Substitutions in an antibody Fv modelled against tRNA-(Guanine-N1)-methyltransferase

The target is tRNA-(Guanine-N1)-methyltransferase from Actinomycetes, possibly one domain of it: MSGGVSIDIGRVDEIPVGEGRTFAIDGTQIAVFRLRDDSLRAVDAVCPHKGGPLADGLADARVIVCPLHNHTFDLCTGTEVSGAQMSVRSYPVEAVDGTIRVTL

The starting Fv, with heavy (HC) and light (LC) chains each numbered sequentially: VH: DVHLQESGPGLVKPSQSLSLTCYVTGYSMNTSSAWTWIRQFPGNKLEWMGYIFKSGFTNYNPSLKNRISITRDTSKNQFFLKLNSVTAEDTASYYCAAFIFGEDEDIDYWGQGTTLTVSS VL: QIVLTQSPAIMSASPGEKVTLTCSASSTILSGDLYWYQQKPGSSPKLWIYSTSNLASGVPARFSGSGSGTSYSLTISSLEAEDGASYFCHQNLTPPWTFGGGTKLEIK

Here is the predicted structure of the unmutated complex.
Amino acid sequence: MSGGVSIDIGRVDEIPVGEGRTFAIDGTQIAVFRLRDDSLRAVDAVCPHKGGPLADGLADARVIVCPLHNHTFDLCTGTEVSGAQMSVRSYPVEAVDGTIRVTL
Amino acid sequence: DVHLQESGPGLVKPSQSLSLTCYVTGYSMNTSSAWTWIRQFPGNKLEWMGYIFKSGFTNYNPSLKNRISITRDTSKNQFFLKLNSVTAEDTASYYCAAFIFGEDEDIDYWGQGTTLTVSS
Amino acid sequence: QIVLTQSPAIMSASPGEKVTLTCSASSTILSGDLYWYQQKPGSSPKLWIYSTSNLASGVPARFSGSGSGTSYSLTISSLEAEDGASYFCHQNLTPPWTFGGGTKLEIK
């Protein structure tokens, strides 16, 4: 059951295709990525290792690579892909008439 | 030659804000580095205050989160510290630093530090 | 937060002696996230050893680092007069990044 709160946080075109941006939402920092197929992904903005900025990393359809020390997380599950015992939260996200809507 | 240099007032009264600038030369702030403020108290204890990334992303020490602001201006190759509501316990030497976590080698650059005294 | 404890706070030794400085962590850290800094009076800290055992550029071979889990050390195999300084351990596994209280190494 989703008890989460949906929040409109900005416009999709604020994010260049292939890039991510960090949004602050009620004290939570969320990285939103706009993928090449124009789909969106949302994860915690702060890497659990060294506190790196995930929105500034390299993303493809499946993963995000943290730019600070290269830990790599699955965008859908939030799990670190090389077997390290760390993860980030992944959030439901969609575009609604060009507006980014995230469910916390 | 990479050089970081702190600049600020040296003396601040209690309850006011301190503001410091870090001037960066010889290395672009538009790189994947943690642009960091660290302070050293009398008695030599070091405290990581937080950092800013080139994108404007910040990561702060939770002990300071309601008082600290780190900002940057990449066009001027500078970043800034603001600490609100200071007390005598904020008297310290303040360093700016850049941390680069490499594939084969880690590198950091530190400023020379500037002493800031909070006194009435 | 992870607390790093260094003891003793002050240590004296003569040139030629083997010196070992210790750092104890309140919880397990990874070897890749334990660093050592050297600081001389009037100067900023300098990265000395990164990732437990890797010497920073320009650091003499007489220095070495070791450890795992919660227990780490920095060793000087044969002390030189120039090695007098304060040495701090540092962890950057998880924010807030923290430093030990330091050990001041004095040359007799």

All structures and binding effects here are model predictions, and experiments might show otherwise.

HC F53L, in CDR-H2, reduces predicted binding. Neither the starting Fv nor this design docks in a reliable pose, so no contacts explain the difference. The start remains the running best.

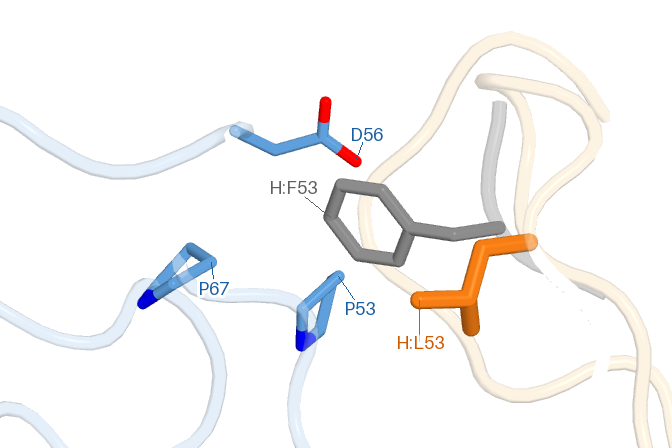
HC F53L near target P53, D56 and P67, with the old side chain gray, the new one orange and target residues blue. Each close-up shows one of several predicted models, with close polar atoms joined by dashes; a bond that most other predictions lack is treated as absent in the text.

HC T58N/F101D underperforms in silico. It alters a polar residue in CDR-H2 and exchanges a CDR-H3 ring for a negative charge, but the placement on the target stays uncertain.

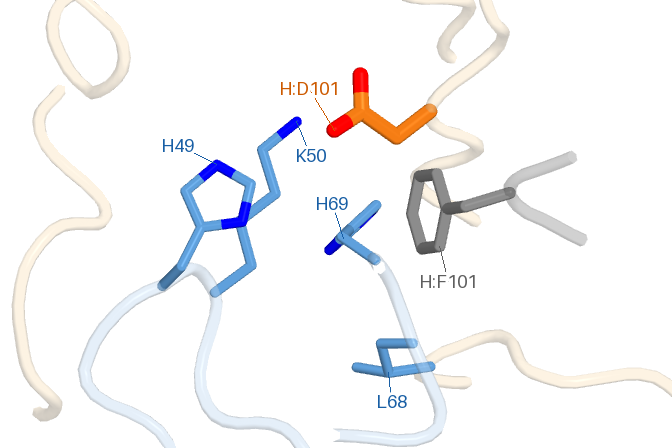
HC F101D with target H49, K50, L68 and H69.

With HC Y51W and LC T94D, predicted binding is weaker. A larger ring in CDR-H2 and an acid in CDR-L3 still leave no dependable interface to interpret.

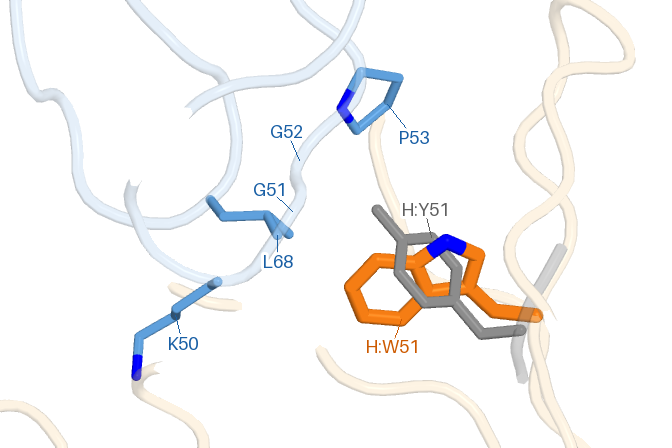
HC Y51W with target K50, G51, G52, P53 and L68.

LC D33Y/L93V is predicted to be harmful. CDR-L1 loses a charge and a CDR-L3 side chain shortens, again without a settled binding mode.

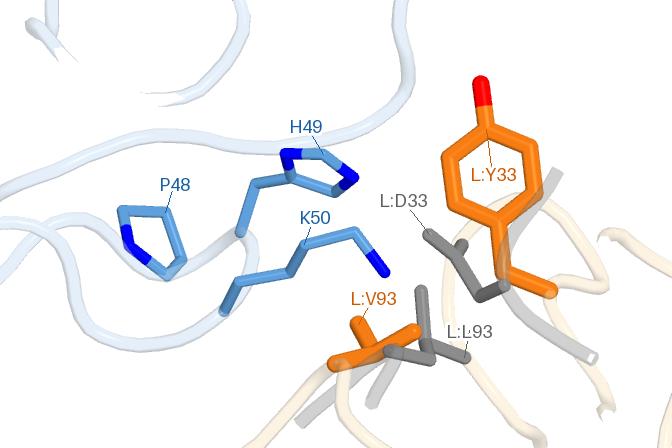
LC D33Y/L93V with target P48, H49 and K50.

Pairing HC F53Y with LC D33V lowers predicted binding. One adds a hydroxyl and the other removes a carboxylate; with docking unresolved, the cause is unknown.

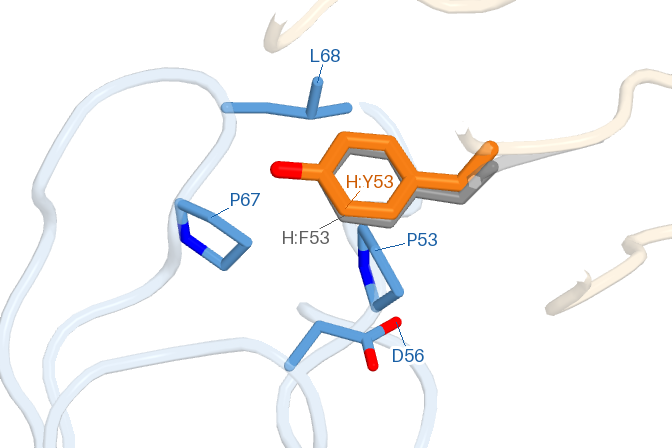
HC F53Y with target P53, D56, P67 and L68.

HC F57I with LC L93P underperforms the start in silico. CDR-H2 gives up a ring and CDR-L3 gains a backbone constraint, and the model still cannot place the Fv reliably.

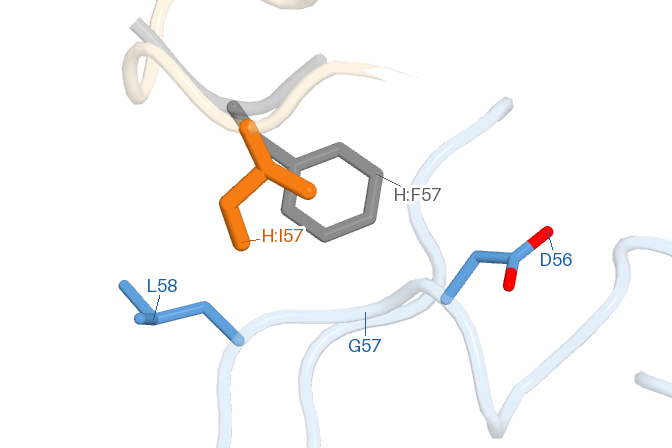
HC F57I with target D56, G57 and L58, the old binder overlaid on the new pose.

LC L93G/W97F improves predicted binding and becomes the running best. A credible pose now appears, with LC F97 resting against target K50 and LC G93 grazing target P48, K50 and G51. Smaller residues may let CDR-L3 approach this target loop, although the two substitutions cannot be credited separately.

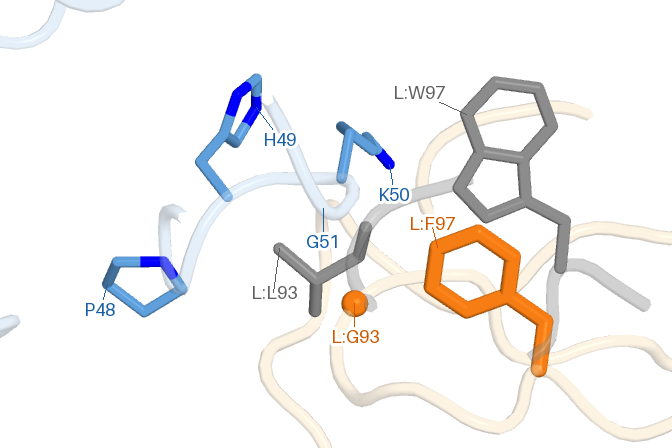
LC L93G/W97F with target P48, H49, K50 and G51.

Predicted binding is stronger with LC S31F/P95I, and both are carried forward. LC S31 made no lasting contact, whereas the phenylalanine lies against target H49, H71 and M86, whose rings and thioether suit an aromatic partner. LC P95 only brushed target V46 and G51, while the isoleucine packs against target K50 and G51.

The surroundings shift too. HC Y51 and N59 gain hydrogen bonds to the backbone of target K50 and G51, respectively, and LC D33 gains one to target H49. Target K50 loses a hydrogen bond from the LC G32 backbone and its packing with LC N92. Better packing plausibly drives the gain, but each substitution's share is unknown.

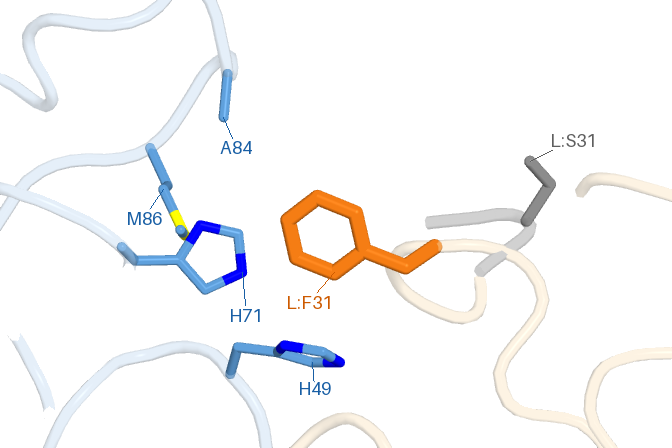
LC S31F with target H49, H71, A84 and M86.

HC Y51R with LC F31K weakens predicted binding sharply, and the pose becomes unreliable. HC Y51 had hydrogen-bonded to the backbone of target K50 and G51, and LC F31 had covered target H49, H71 and M86. Losing either ring could matter, as could adding positive charges near the target lysine.

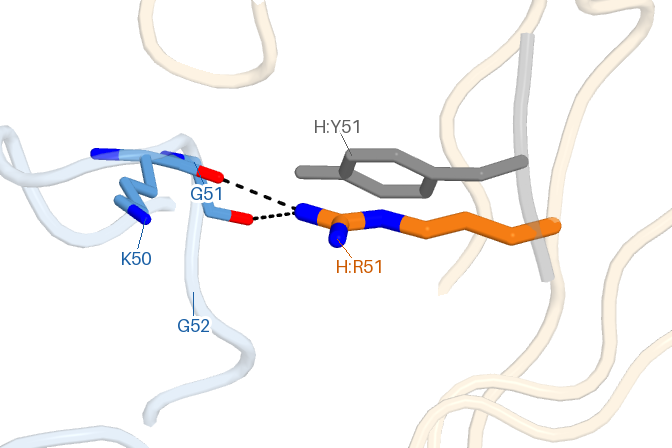
HC Y51R with target K50, G51 and G52.

LC D33N is predicted to be very harmful. The aspartate forms a hydrogen bond with target H49 and a salt bridge with target K50; with asparagine, no reliable pose survives. Since the two side chains are nearly the same size, the negative charge is probably what counts.

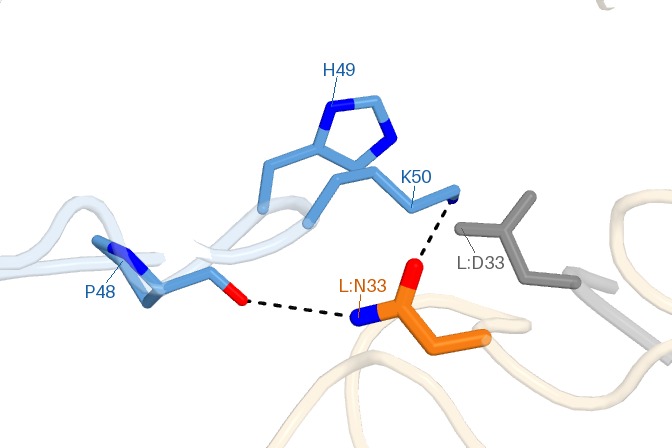
LC D33N with target P48, H49 and K50.

HC M29S outperforms the running best in silico and is kept. Neither residue at this CDR-H1 position steadily touches the target, but HC D106 in CDR-H3 gains a salt bridge with target K50. The effect may be indirect, through loop positioning; the contacts do not show how.

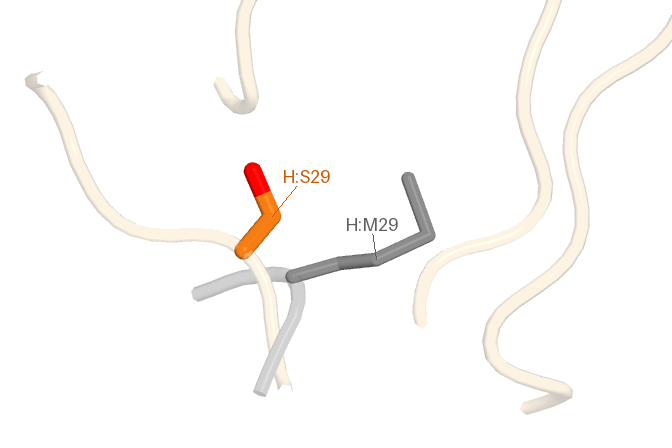
HC M29S, with no target residue close enough to draw.

HC F57Y greatly reduces predicted binding. The phenylalanine sits against target T22, Q29, A45 and P53. Tyrosine leaves T22, picks up target V46, G51 and G52, and hydrogen-bonds to the G51 backbone, while the salt bridge from HC D106 to target K50 disappears. Accommodating the hydroxyl may shift the ring and disturb the wider interface. A new hydrogen bond need not make a better design.

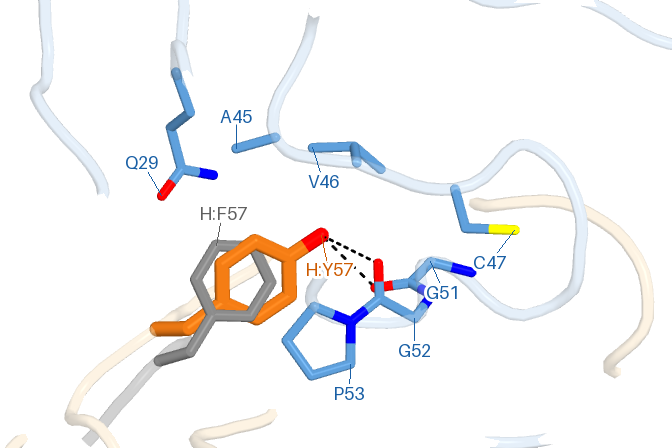
HC F57Y with target Q29, A45, V46, G51, G52 and P53.

Predicted binding is much weaker for HC F53M with LC D33I, and the Fv no longer docks convincingly. HC F53 had packed against target P53 and L68, and LC D33 had engaged target H49 and K50. Given LC D33N, losing the charge could suffice, so the effect of methionine remains uncertain.

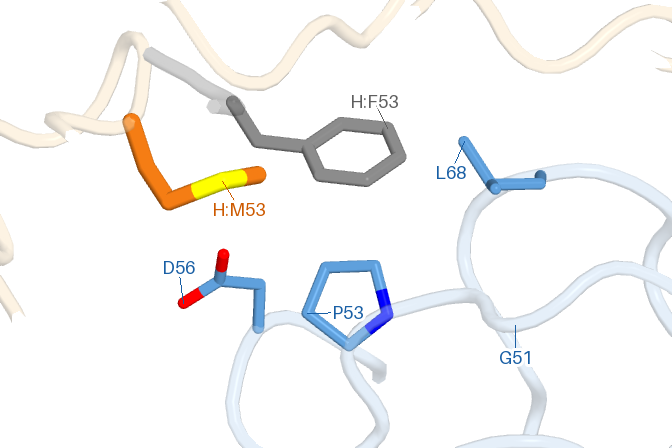
HC F53M with target G51, P53, D56 and L68.

HC F101W with LC G93F underperforms in silico. Tryptophan touches the same target residues as HC F101, namely K50, L68 and H69. LC F93 retains the glycine's backbone-to-backbone hydrogen bond with target K50 and adds packing on target H49, but HC D106 loses its salt bridge. Extra bulk at either position may disturb the fit around the lysine.

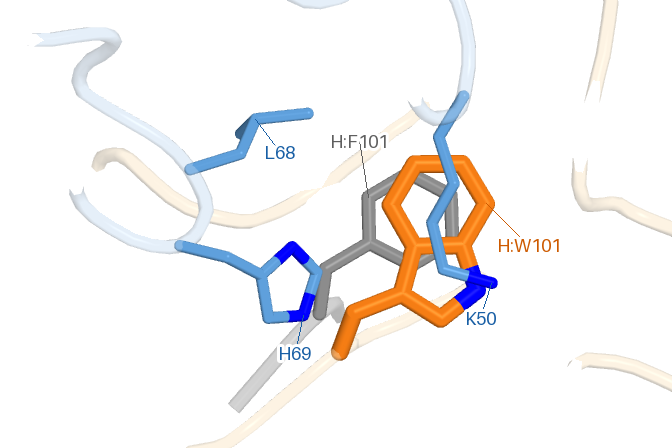
HC F101W with target K50, L68 and H69.

HC Y51T causes a large drop in predicted binding. Threonine has a hydroxyl but seems too short to reach the backbone of target K50 and G51, and it makes no persistent contact. Target K50 also loses the HC D106 salt bridge and its packing with LC I95. A new hydrogen bond from LC Y35 to that lysine evidently does not compensate.

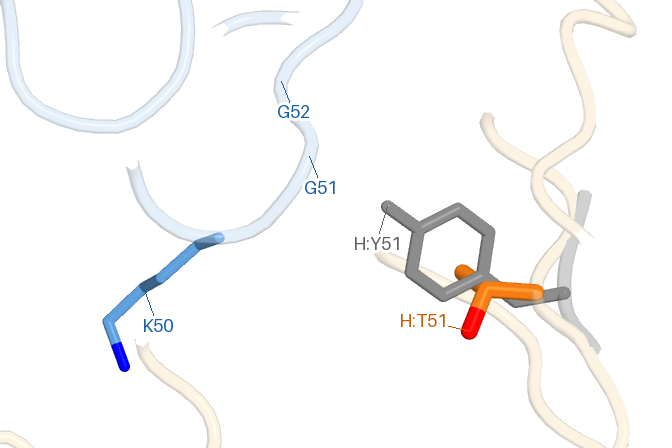
HC Y51T with target K50, G51 and G52.

HC F53H with LC N92D is predicted to be strongly harmful, leaving no trustworthy pose. A more polar ring replaces the one against target P53 and L68, and an acid replaces an asparagine that hydrogen-bonded to target K50 through both backbone and side chain. Either could be responsible, but another acid near the lysine is no guarantee of improvement.

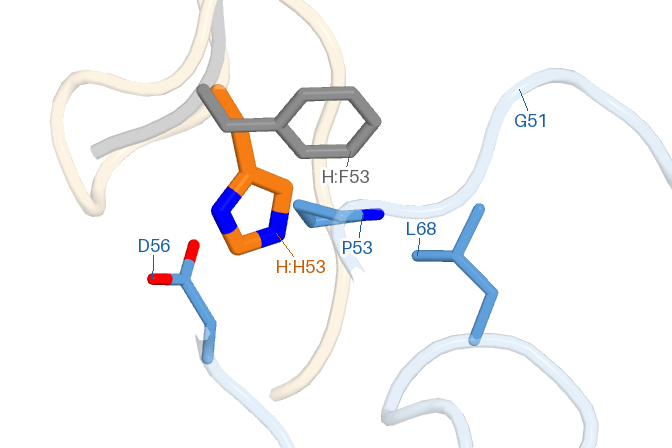
HC F53H with target G51, P53, D56 and L68, the variant overlaid on the earlier design's pose.

HC F53S makes predicted binding far weaker, and the pose is lost. This substitution isolates the position: serine cannot cover the nonpolar surface of target P53 and L68 as phenylalanine does. Since leucine also underperformed in the starting Fv, the ring's shape may matter along with its hydrophobicity.

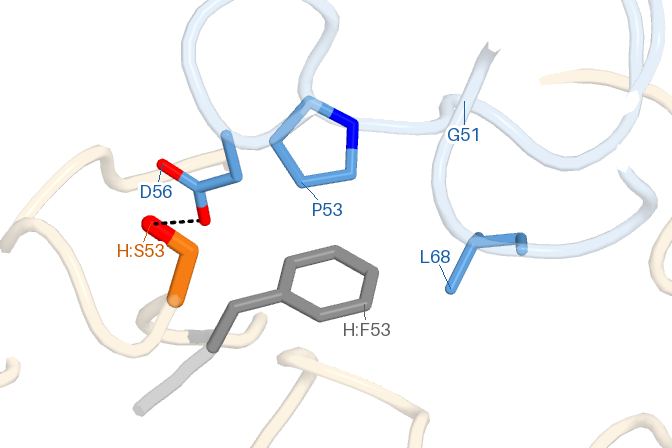
HC F53S with target G51, P53, D56 and L68.

With HC T31I/S32H, predicted binding is improved, and the pair joins the running best. HC T31 only skimmed target L68, and HC S32 skimmed target P67 and L68. Now the isoleucine packs against P67 and the histidine against L68. Larger side chains probably help CDR-H1 reach this nonpolar patch, though neither is tested alone.

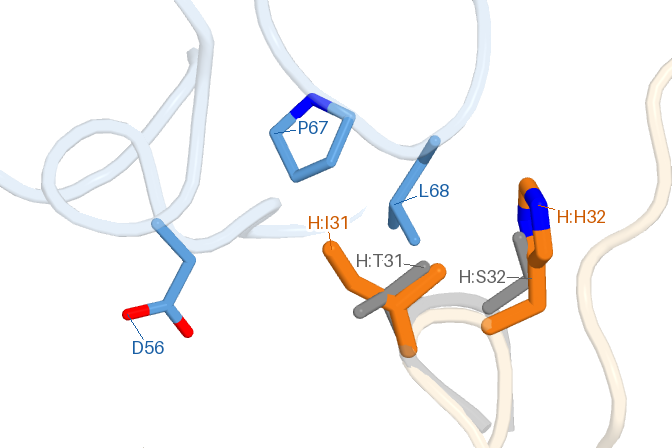
HC T31I/S32H with target D56, P67 and L68.

The overall best design carries HC M29S/T31I/S32H and LC S31F/L93G/P95I/W97F. It far outperforms the start in silico and has a confidently modelled interface: VH: DVHLQESGPGLVKPSQSLSLTCYVTGYSSNIHSAWTWIRQFPGNKLEWMGYIFKSGFTNYNPSLKNRISITRDTSKNQFFLKLNSVTAEDTASYYCAAFIFGEDEDIDYWGQGTTLTVSS VL: QIVLTQSPAIMSASPGEKVTLTCSASSTILFGDLYWYQQKPGSSPKLWIYSTSNLASGVPARFSGSGSGTSYSLTISSLEAEDGASYFCHQNGTIPFTFGGGTKLEIK

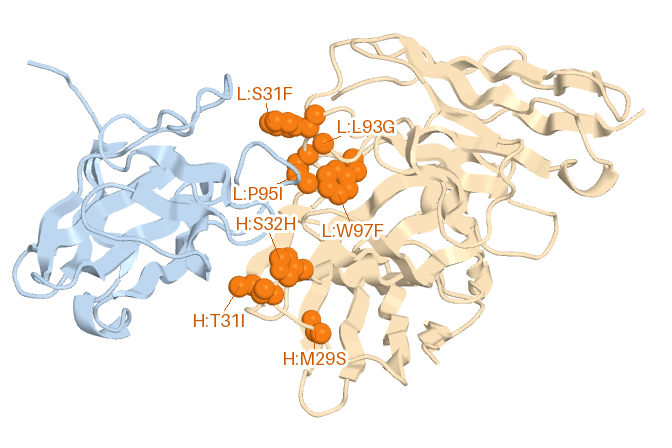
The whole final complex, with the target pale blue, the binder pale orange and side chains that differ from the start as orange spheres.

The predictions favor a binder that surrounds target K50 with negative charge from LC D33 and HC D106, hydrogen bonds from LC Y35, N92 and G93, and nonpolar packing from HC F101, LC I95 and LC F97. Tyrosine at HC 51 supplies the reach needed to bond with the backbone of target K50 and G51.

Around this center, they favor phenylalanine at HC 53 against target P53 and L68, and at HC 57 against target T22, Q29, A45, V46 and P53. With support only from paired substitutions, they also favor phenylalanine at LC 31 against target H49, H71 and M86, and isoleucine and histidine at HC 31 and 32 against target P67 and L68. Serine is preferred to methionine at HC 29, outside the interface. Further hydrogen bonds, not tested individually in this pose, join HC S55 to target D56, HC T58 and N59 to target Q29, and HC G102 and E103 to target H69 and N70, respectively.

The predictions argue against neutralizing LC D33, shortening HC Y51, replacing HC F53 with a small polar residue, adding a hydroxyl to HC F57, or enlarging HC F101 and LC G93 together. Added contacts do not appear to pay when the arrangement around target K50 is disturbed.